Editing a minibinder against serine acetyltransferase

The target was a serine acetyltransferase sequence from Bacillota, possibly a single domain of the enzyme. The site comprised an exposed strand edge near the start of the chain, an adjoining patch of valine and isoleucine side chains, and the more polar loops around them.

Target sequence: MKKGVTIYHHGSIIINGDARIGQNCTLHGMNCIGNNGKSFAAPIIGDNVDIGVGAKIIGAVRVGNNVKIGANAVVFKDVPSNCTVVGNPMRIIQH

Starting design, a 91-residue minibinder: QYHIIIQMNPRQTLLSPVRILRQLAAAQPSPRLSRALRRALRLLERLARRYRGEPVPGARDSREEAPGVTMRETFDESSGRVTTEFTINPQ

Here is the predicted structure of the unmutated complex.
């Protein structure tokens, strides 16, 4: 069984070359994983992260494991493991 | 049609985009998308081998093709960034 980063929908994905994305992650499309223009540090994303369509992960943030990022959410702060993130500005829903 | 755009910070090598594209190519459940991503990876690896260890200069406004894949690489002098864009139409 192979685990990696799956893309599900047609469309655009923009990824900064320094971003790290863990195992068993899904990009649903229209996503940006990039720096915030203030530094070149890029997001570090853990395992089992589901990144909803249109969601953006921006800046020197760490996203934990087993996280669901809702469609069109904008992640600009660290996210603990086992959470759902929704909205802009982002809100964290702990499980 | 998929558009995969990998932006490099200044002074990065092409090894960072290769790492990301390898990760994508290994994981897709669609055989047509997986084959197209592996073709894209081969194009990028050839370019990265040629320019290993150096930023891509402006003369790297280049376009490479394989079945179902177009790779375009551009250098933005104002930001110092290289952008590698793949347009992928699985066959």
């Amino acid at each position: 069984m192979k685990k990696g980063v799956t893309i599900y929908h047609h469309g655009s994905i923009i990824i900064n070359g320094d971003a790290r994305i863990g195992q068993n992650c899904t990009l649903h499309g229209m996503n940006c994983i990039g720096n915030n223009g203030k530094s070149f540090a890029a997001p570090i994303i853990g395992d089992n992260v589901d990144i909803g369509v249109g969601a953006k992960i921006i800046g020197a943030v760490r996203v934990g494991n087993n996280v669901k990022i809702g469609a069109n959410a904008v992640v600009f702060k660290d996210v603990p493991s086992n959470c759902t993130v929704v909205g802009n500005p982002m809100r964290i829903i702990q499980h | 049609q998929y558009h995969i755009i990998i932006q490099m910070n200044p002074r990065q090598t092409l090894l960072s985009p290769v790492r990301i594209l390898r990760q994508l190519a290994a994981a897709q459940p669609s055989p047509r998308l997986s084959r197209a991503l592996r073709r894209a990876l081969r194009l990028l690896e050839r370019l990265a081998r040629r320019y290993r260890g150096e930023p891509v200069p402006g003369a790297r406004d280049s376009r490479e093709e394989a079945p179902g894949v177009t790779m375009r690489e551009t250098f933005d002098e104002s930001s110092g960034r290289v952008t590698t864009e793949f347009t992928i139409n699985p066959q």

All structures and effects on binding were computational predictions, not measurements. Below, target residues are labelled as such, and all others belong to the binder.

In the starting model, the binder's first strand paired with the target through backbone hydrogen bonds from H3, I5 and Q7. Its first helix laid I20 against target I15 and G17, and L24 against target V5 and I7. Each round applied edits to the working design, meaning the best design up to that point.

Round 1 tested I4->F/I5->Y/Q23->R. In the first strand, I4 touched target I7 and I5 touched target I14. In the first helix, Q23 lay against target V5 and hydrogen-bonded to the backbone of target I21 and G22. The edited binder was predicted to underperform the working design by a wide margin. F4 shifted to target I13 and I15, Y5 kept the strand pairing, and R23 lost target V5, while R19 lost its bonds to the target backbone. The larger side chains may have disturbed the seating of the helix.

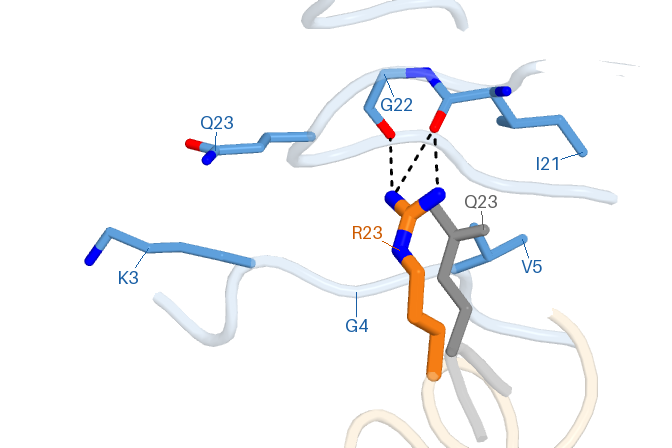
Q23->R near target V5, I21 and G22, with the old side chain in gray, the new one in orange and target residues in blue. In every panel, a dashed line is a polar contact in that particular model; a bond that most other predictions lack is treated as absent in the text.

Round 2 tested N9->G/Q28->H/L33->I. Loop residue N9 hydrogen-bonded to target N16, D18, N35 and F40. Q28, just beyond the first helix, bonded to the backbone of target V5 and I7, and L33 in the second helix grazed target I7. The computed binding call was a large loss. The variant could not be placed reliably on the target, possibly because two hydrogen-bonding amides were removed together.

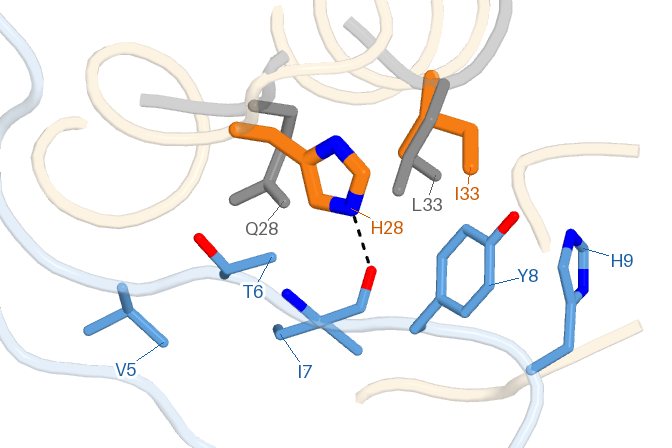
Q28->H and L33->I beside target V5, T6 and I7.

Round 3 tested L24->I/E54->R. L24 rested on target V5 and I7, whereas loop residue E54 had no consistent target contact. Predicted affinity was essentially unaltered, and the edits were not kept. I24 retained both partners, and Q23 gained a backbone hydrogen bond with target V5. This nonpolar patch appeared to accept either of the two equally sized side chains.

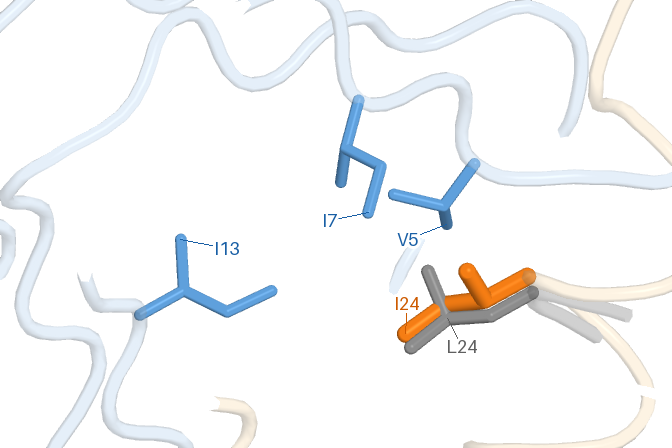
L24->I with target V5, I7 and I13.

Round 4 tested I5->W/N9->M. I5 paired with the backbone of target I13 and I15 and touched target I14, while N9 made its polar contacts around target D18. The variant was predicted to bind less well than the working design. W5 preserved the strand contacts, but M9 only leaned on target F40. Methionine cannot reproduce an amide's hydrogen bonds, which may explain the decline, although a cost from tryptophan could not be excluded.

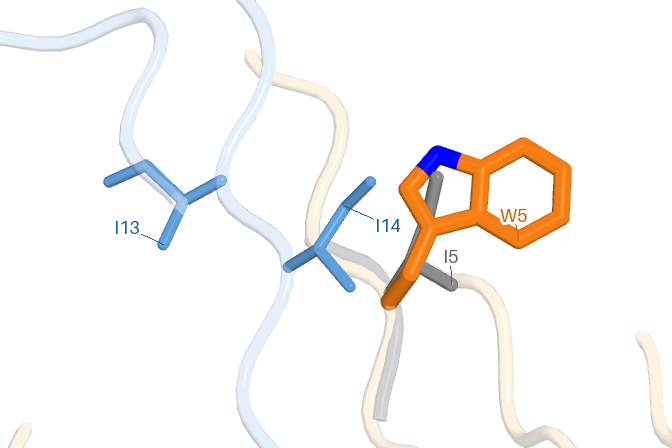
I5->W beside target I13 and I14.

Round 5 tested I6->L/N9->Q/Q23->E. Strand residue I6 brushed target I15 and G17, N9 bonded to several polar target side chains, and Q23 bonded to the backbone of target I21 and G22. The modelled effect on binding was a large loss, and no dependable complex emerged. Glutamine may have been too long for position 9, and glutamate lacks the side-chain hydrogen-bond donor that Q23 supplied.

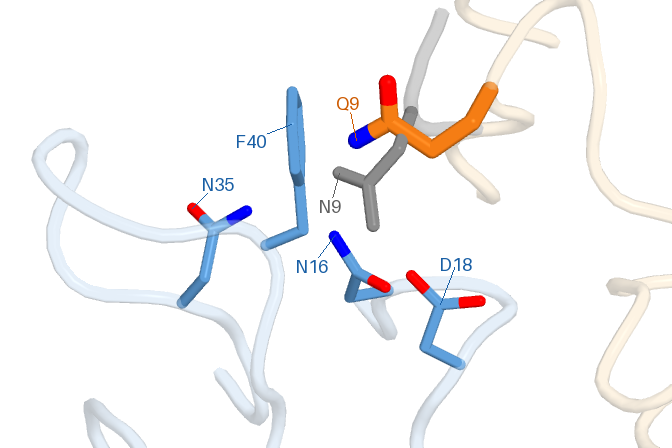
N9->Q among target N16, D18, N35 and F40.

Round 6 tested Q28->L/L33->W. Q28 lay against target T6 and I7 and bonded to the nearby target backbone, while L33 just reached target I7. Predicted affinity was severely compromised, and the binder's position became uncertain. A leucine side chain cannot hydrogen-bond to exposed backbone, and tryptophan may have crowded the same corner of the site.

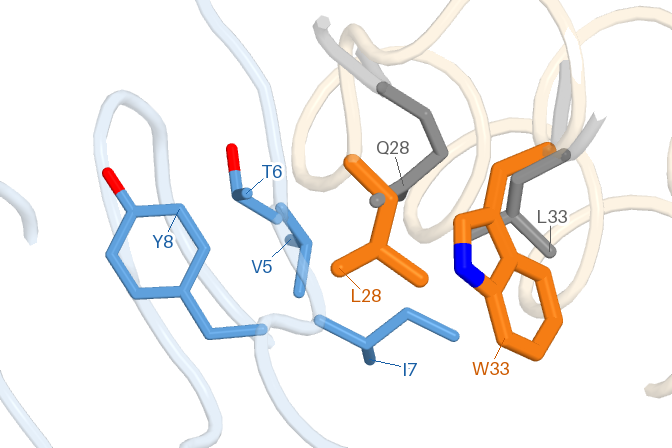
Q28->L/L33->W laid onto the earlier design's pose, with target V5, T6, I7 and Y8.

Round 7 tested Y2->W/Q7->I, at opposite ends of the first strand. Y2 contacted target I7, H9 and H10, and Q7 touched target I14 while pairing with target I15 and G17. This binder was predicted to fall far short of the working design. No trustworthy arrangement was obtained, so contacts could not explain the result, though the larger ring may have fitted poorly beside the target histidines.

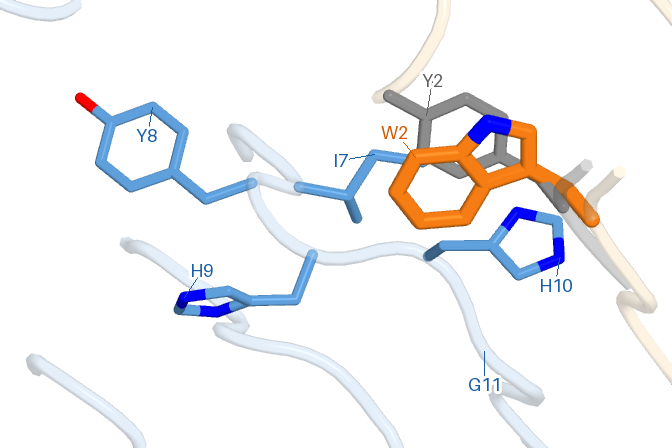
Y2->W near target I7, H9 and H10.

Round 8 tested Y2->S/R19->E/Q28->R. Y2 lay against the target's histidine loop, and Q28 bonded to target V5 and I7. Helix residue R19 bonded to the backbone of target G17 and A19, close to the like charge of target R20. The binding prediction was a large loss, with no well-defined complex. Any benefit from placing an acid near target R20 was presumably outweighed by removing an aromatic ring and altering two hydrogen-bonding residues.

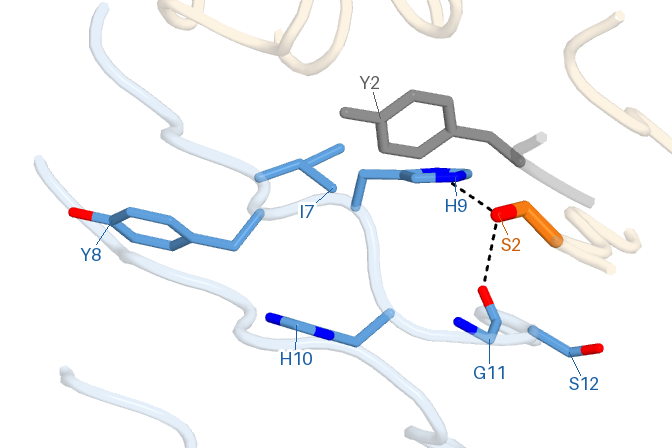
Y2->S with target I7, H9, H10 and G11.

Round 9 tested I5->V/Q28->S/L33->R. I5 covered target I14, Q28 bonded to the target backbone, and L33 sat at the fringe of target I7. Computed affinity dropped sharply, and the model found no reliable placement. Serine may have been too short to replace glutamine, while valine offered less nonpolar surface and arginine put a charge near the hydrophobic patch.

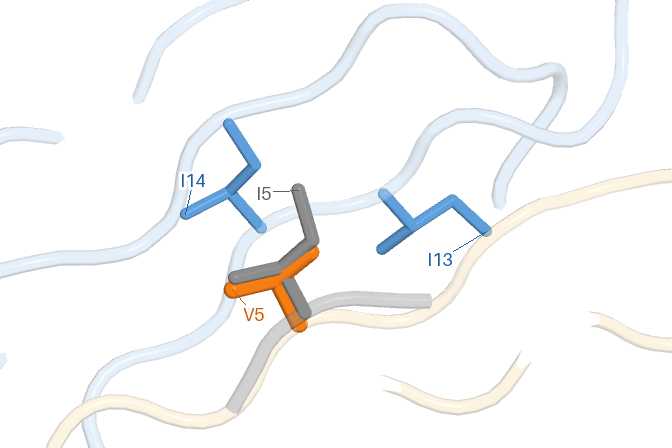
I5->V beside target I13 and I14.

Round 10 tested I4->E/I6->F/L33->F. I4 contacted target I7, I6 lightly touched target I15 and G17, and L33 grazed target I7. The variant was expected to bind far more weakly than the working design, and its contacts could not be assigned with confidence. A carboxylate among isoleucines would probably be costly, and the two rings may have disrupted packing within the binder.

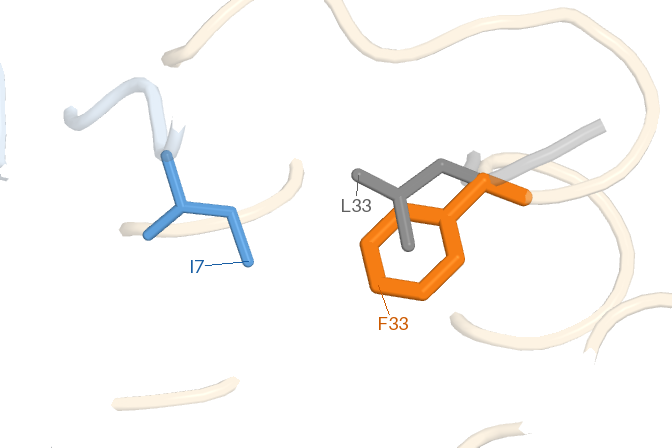
L33->F near target I7, with the variant laid onto the earlier design's pose.

Round 11 tested R19->L/L24->A in the first helix. R19 bonded to target G17 and A19, and L24 covered target V5 and I7. The computed call was a large loss of binding, with no settled binding geometry. The helix plausibly lost both polar and nonpolar support, since leucine lacks arginine's donors and alanine fills little of leucine's space.

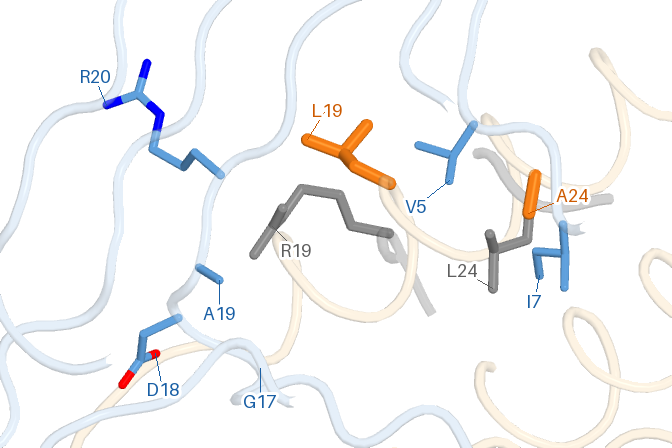
R19->L/L24->A with target V5, I7, G17, A19 and R20.

Round 12 tested Q1->S/G68->D/E73->V. Q1 made a backbone hydrogen bond with target G11, while G68 in a loop and E73 in the third strand had no lasting target contact. Predicted affinity improved, and all three edits entered the working design. S1 kept the bond to target G11 and added one from its backbone to target H10, whereas D68 and V73 stayed off the interface. The new bond may have secured the end of the strand, although indirect effects of the other edits remained possible.

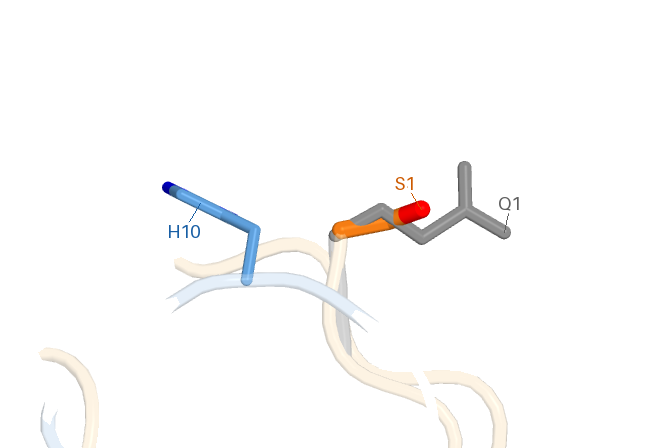
Q1->S beside target H10.

Round 13 tested H3->T/L24->Y. H3 paired with target G11 and I13 and touched target S12, while L24 sat on target V5 and I7. The edited binder was predicted to trail far behind the working design. T3 kept the same partners, Y24 additionally reached target I15, and Q23 gained contacts with target G4 and G22. These changes did not account for the decline, though burying tyrosine's hydroxyl among nonpolar residues may have been unfavorable.

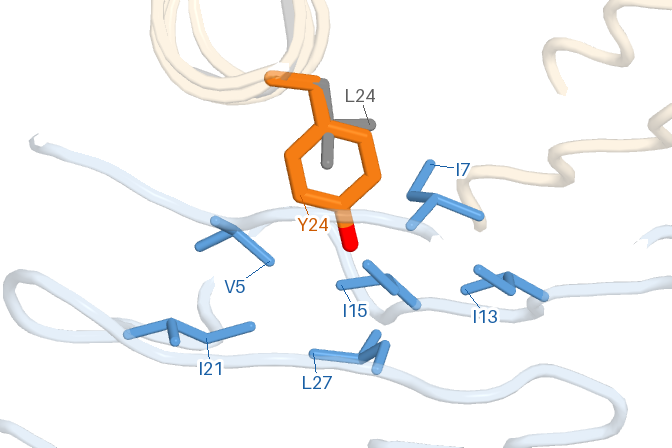
L24->Y among target V5, I7, I13 and I15.

Round 14 tested I4->Y/I5->L/L24->G. In this working design, I4 only brushed target I7 and I13, I5 touched target I14, and L24 contacted target V5 and I7. The modelled result was a large loss of binding, and the complex was poorly defined. Glycine removes the packing side chain and tends to destabilize helices, while losing two beta-branched residues may have weakened the strand.

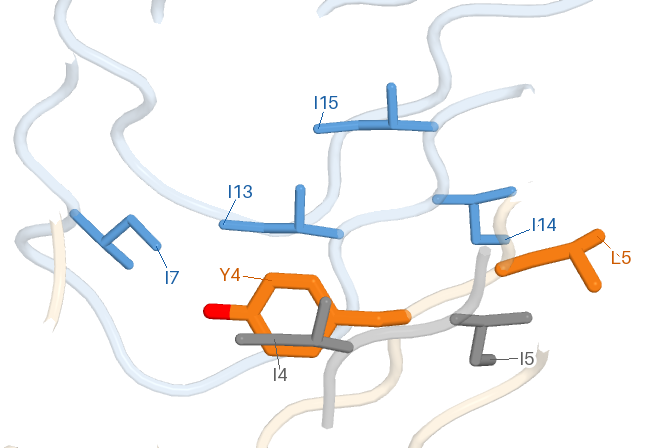
I4->Y and I5->L with target I7, I13, I14 and I15.

Round 15 tested L24->I/E64->D. L24 lay on target V5 and I7, and E64 in the second strand made no stable target contact. Computed affinity improved, and both edits were carried forward. I24 touched the same residues as leucine, and D64 remained off the interface, so the contacts offered no explanation. Because L24->I had brought no gain in round 3, with a different companion edit and background, it could not be credited alone.

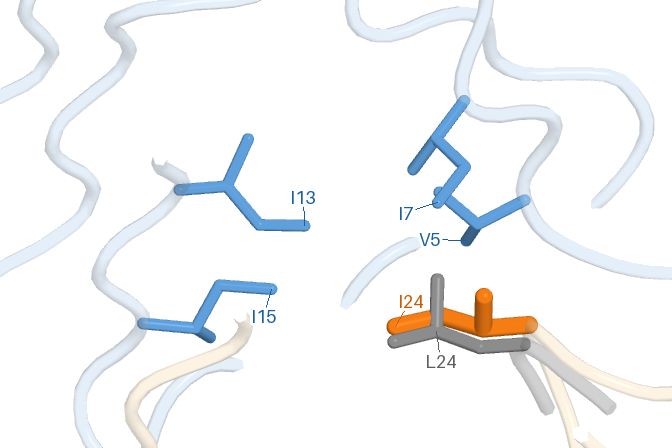
L24->I with target V5, I7, I13 and I15.

Round 16 tested I4->L/I24->W/Q28->F. I4 now contacted target I13, I24 covered target V5 and I7, and Q28 bonded to the backbone of those two residues while touching target T6. The variant was predicted to underperform the working design. L4 kept its partner and W24 extended to target I13 and L27, but F28 made no consistent contact and S1 lost both its hydrogen bonds to the target. The added nonpolar packing apparently did not compensate for the lost polar contacts.

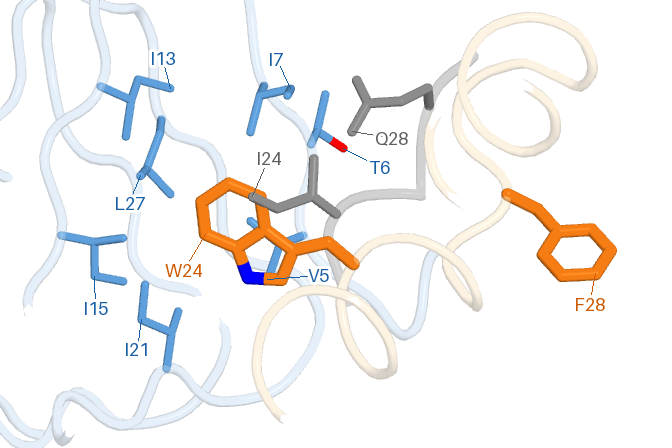
I24->W and Q28->F near target V5, T6, I7, I13 and L27.

Round 17 tested S34->G/L47->R, at two second-helix positions with no regular target contact. The computed binding call was a loss. Neither new residue engaged the target, but Q28 lost its contact with target T6 and R81 gained a hydrogen bond to target N35. The effect was probably indirect, perhaps through a less stable second helix.

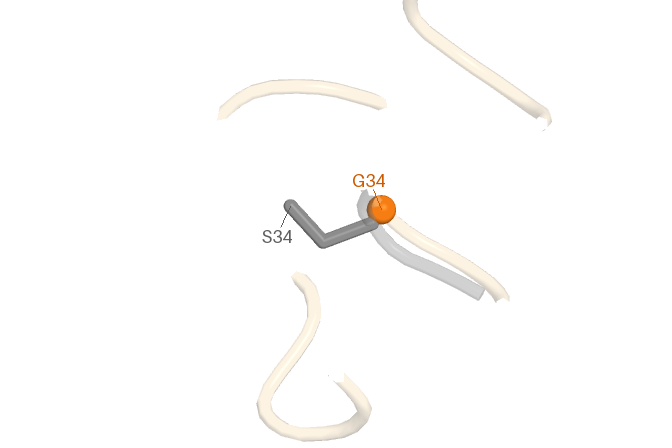
S34->G, with no target residue close enough to be drawn.

The best design overall came from round 15. It carried Q1->S/L24->I/E64->D/G68->D/E73->V, had a confidently modelled interface, and was predicted to bind better than the starting design.

Final design: SYHIIIQMNPRQTLLSPVRILRQIAAAQPSPRLSRALRRALRLLERLARRYRGEPVPGARDSRDEAPDVTMRVTFDESSGRVTTEFTINPQ

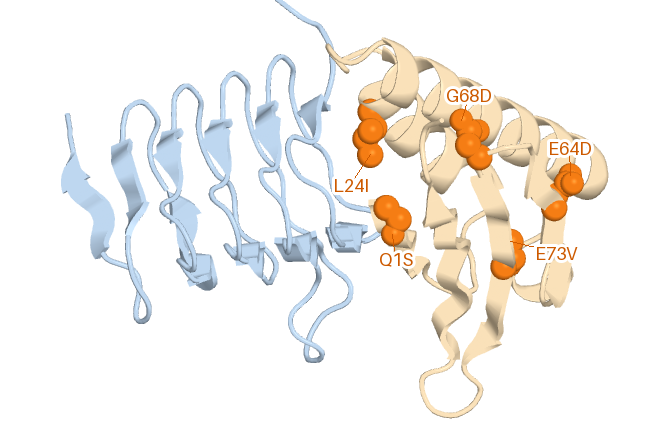
The whole final complex, with the target in pale blue, the binder in pale orange and side chains that differ from the start as orange spheres.

Taken together, the predictions favored a binder that paired with the target's strand edge through the backbone of positions 1, 3, 5 and 7, with a small serine at the tip and Y2 against the target's histidine loop. They favored medium-sized aliphatic side chains on the nonpolar surface: I4 on target I13, I5 on target I14, I20 on target I15, L33 on target I7, and isoleucine or leucine at position 24 on target V5 and I7. Around this core, they favored side chains able to hydrogen-bond to the target backbone, namely R19, Q23 and Q28, with the amides of N9 and Q12 facing target D18.

Because every round combined edits, these preferences remained inferences for any single position. The changes to avoid, as far as the predictions showed, were aromatic or very small residues at position 24, bulkier or charged residues in the paired strand, replacement of N9, R19, Q23 or Q28, and edits likely to unsettle the second helix.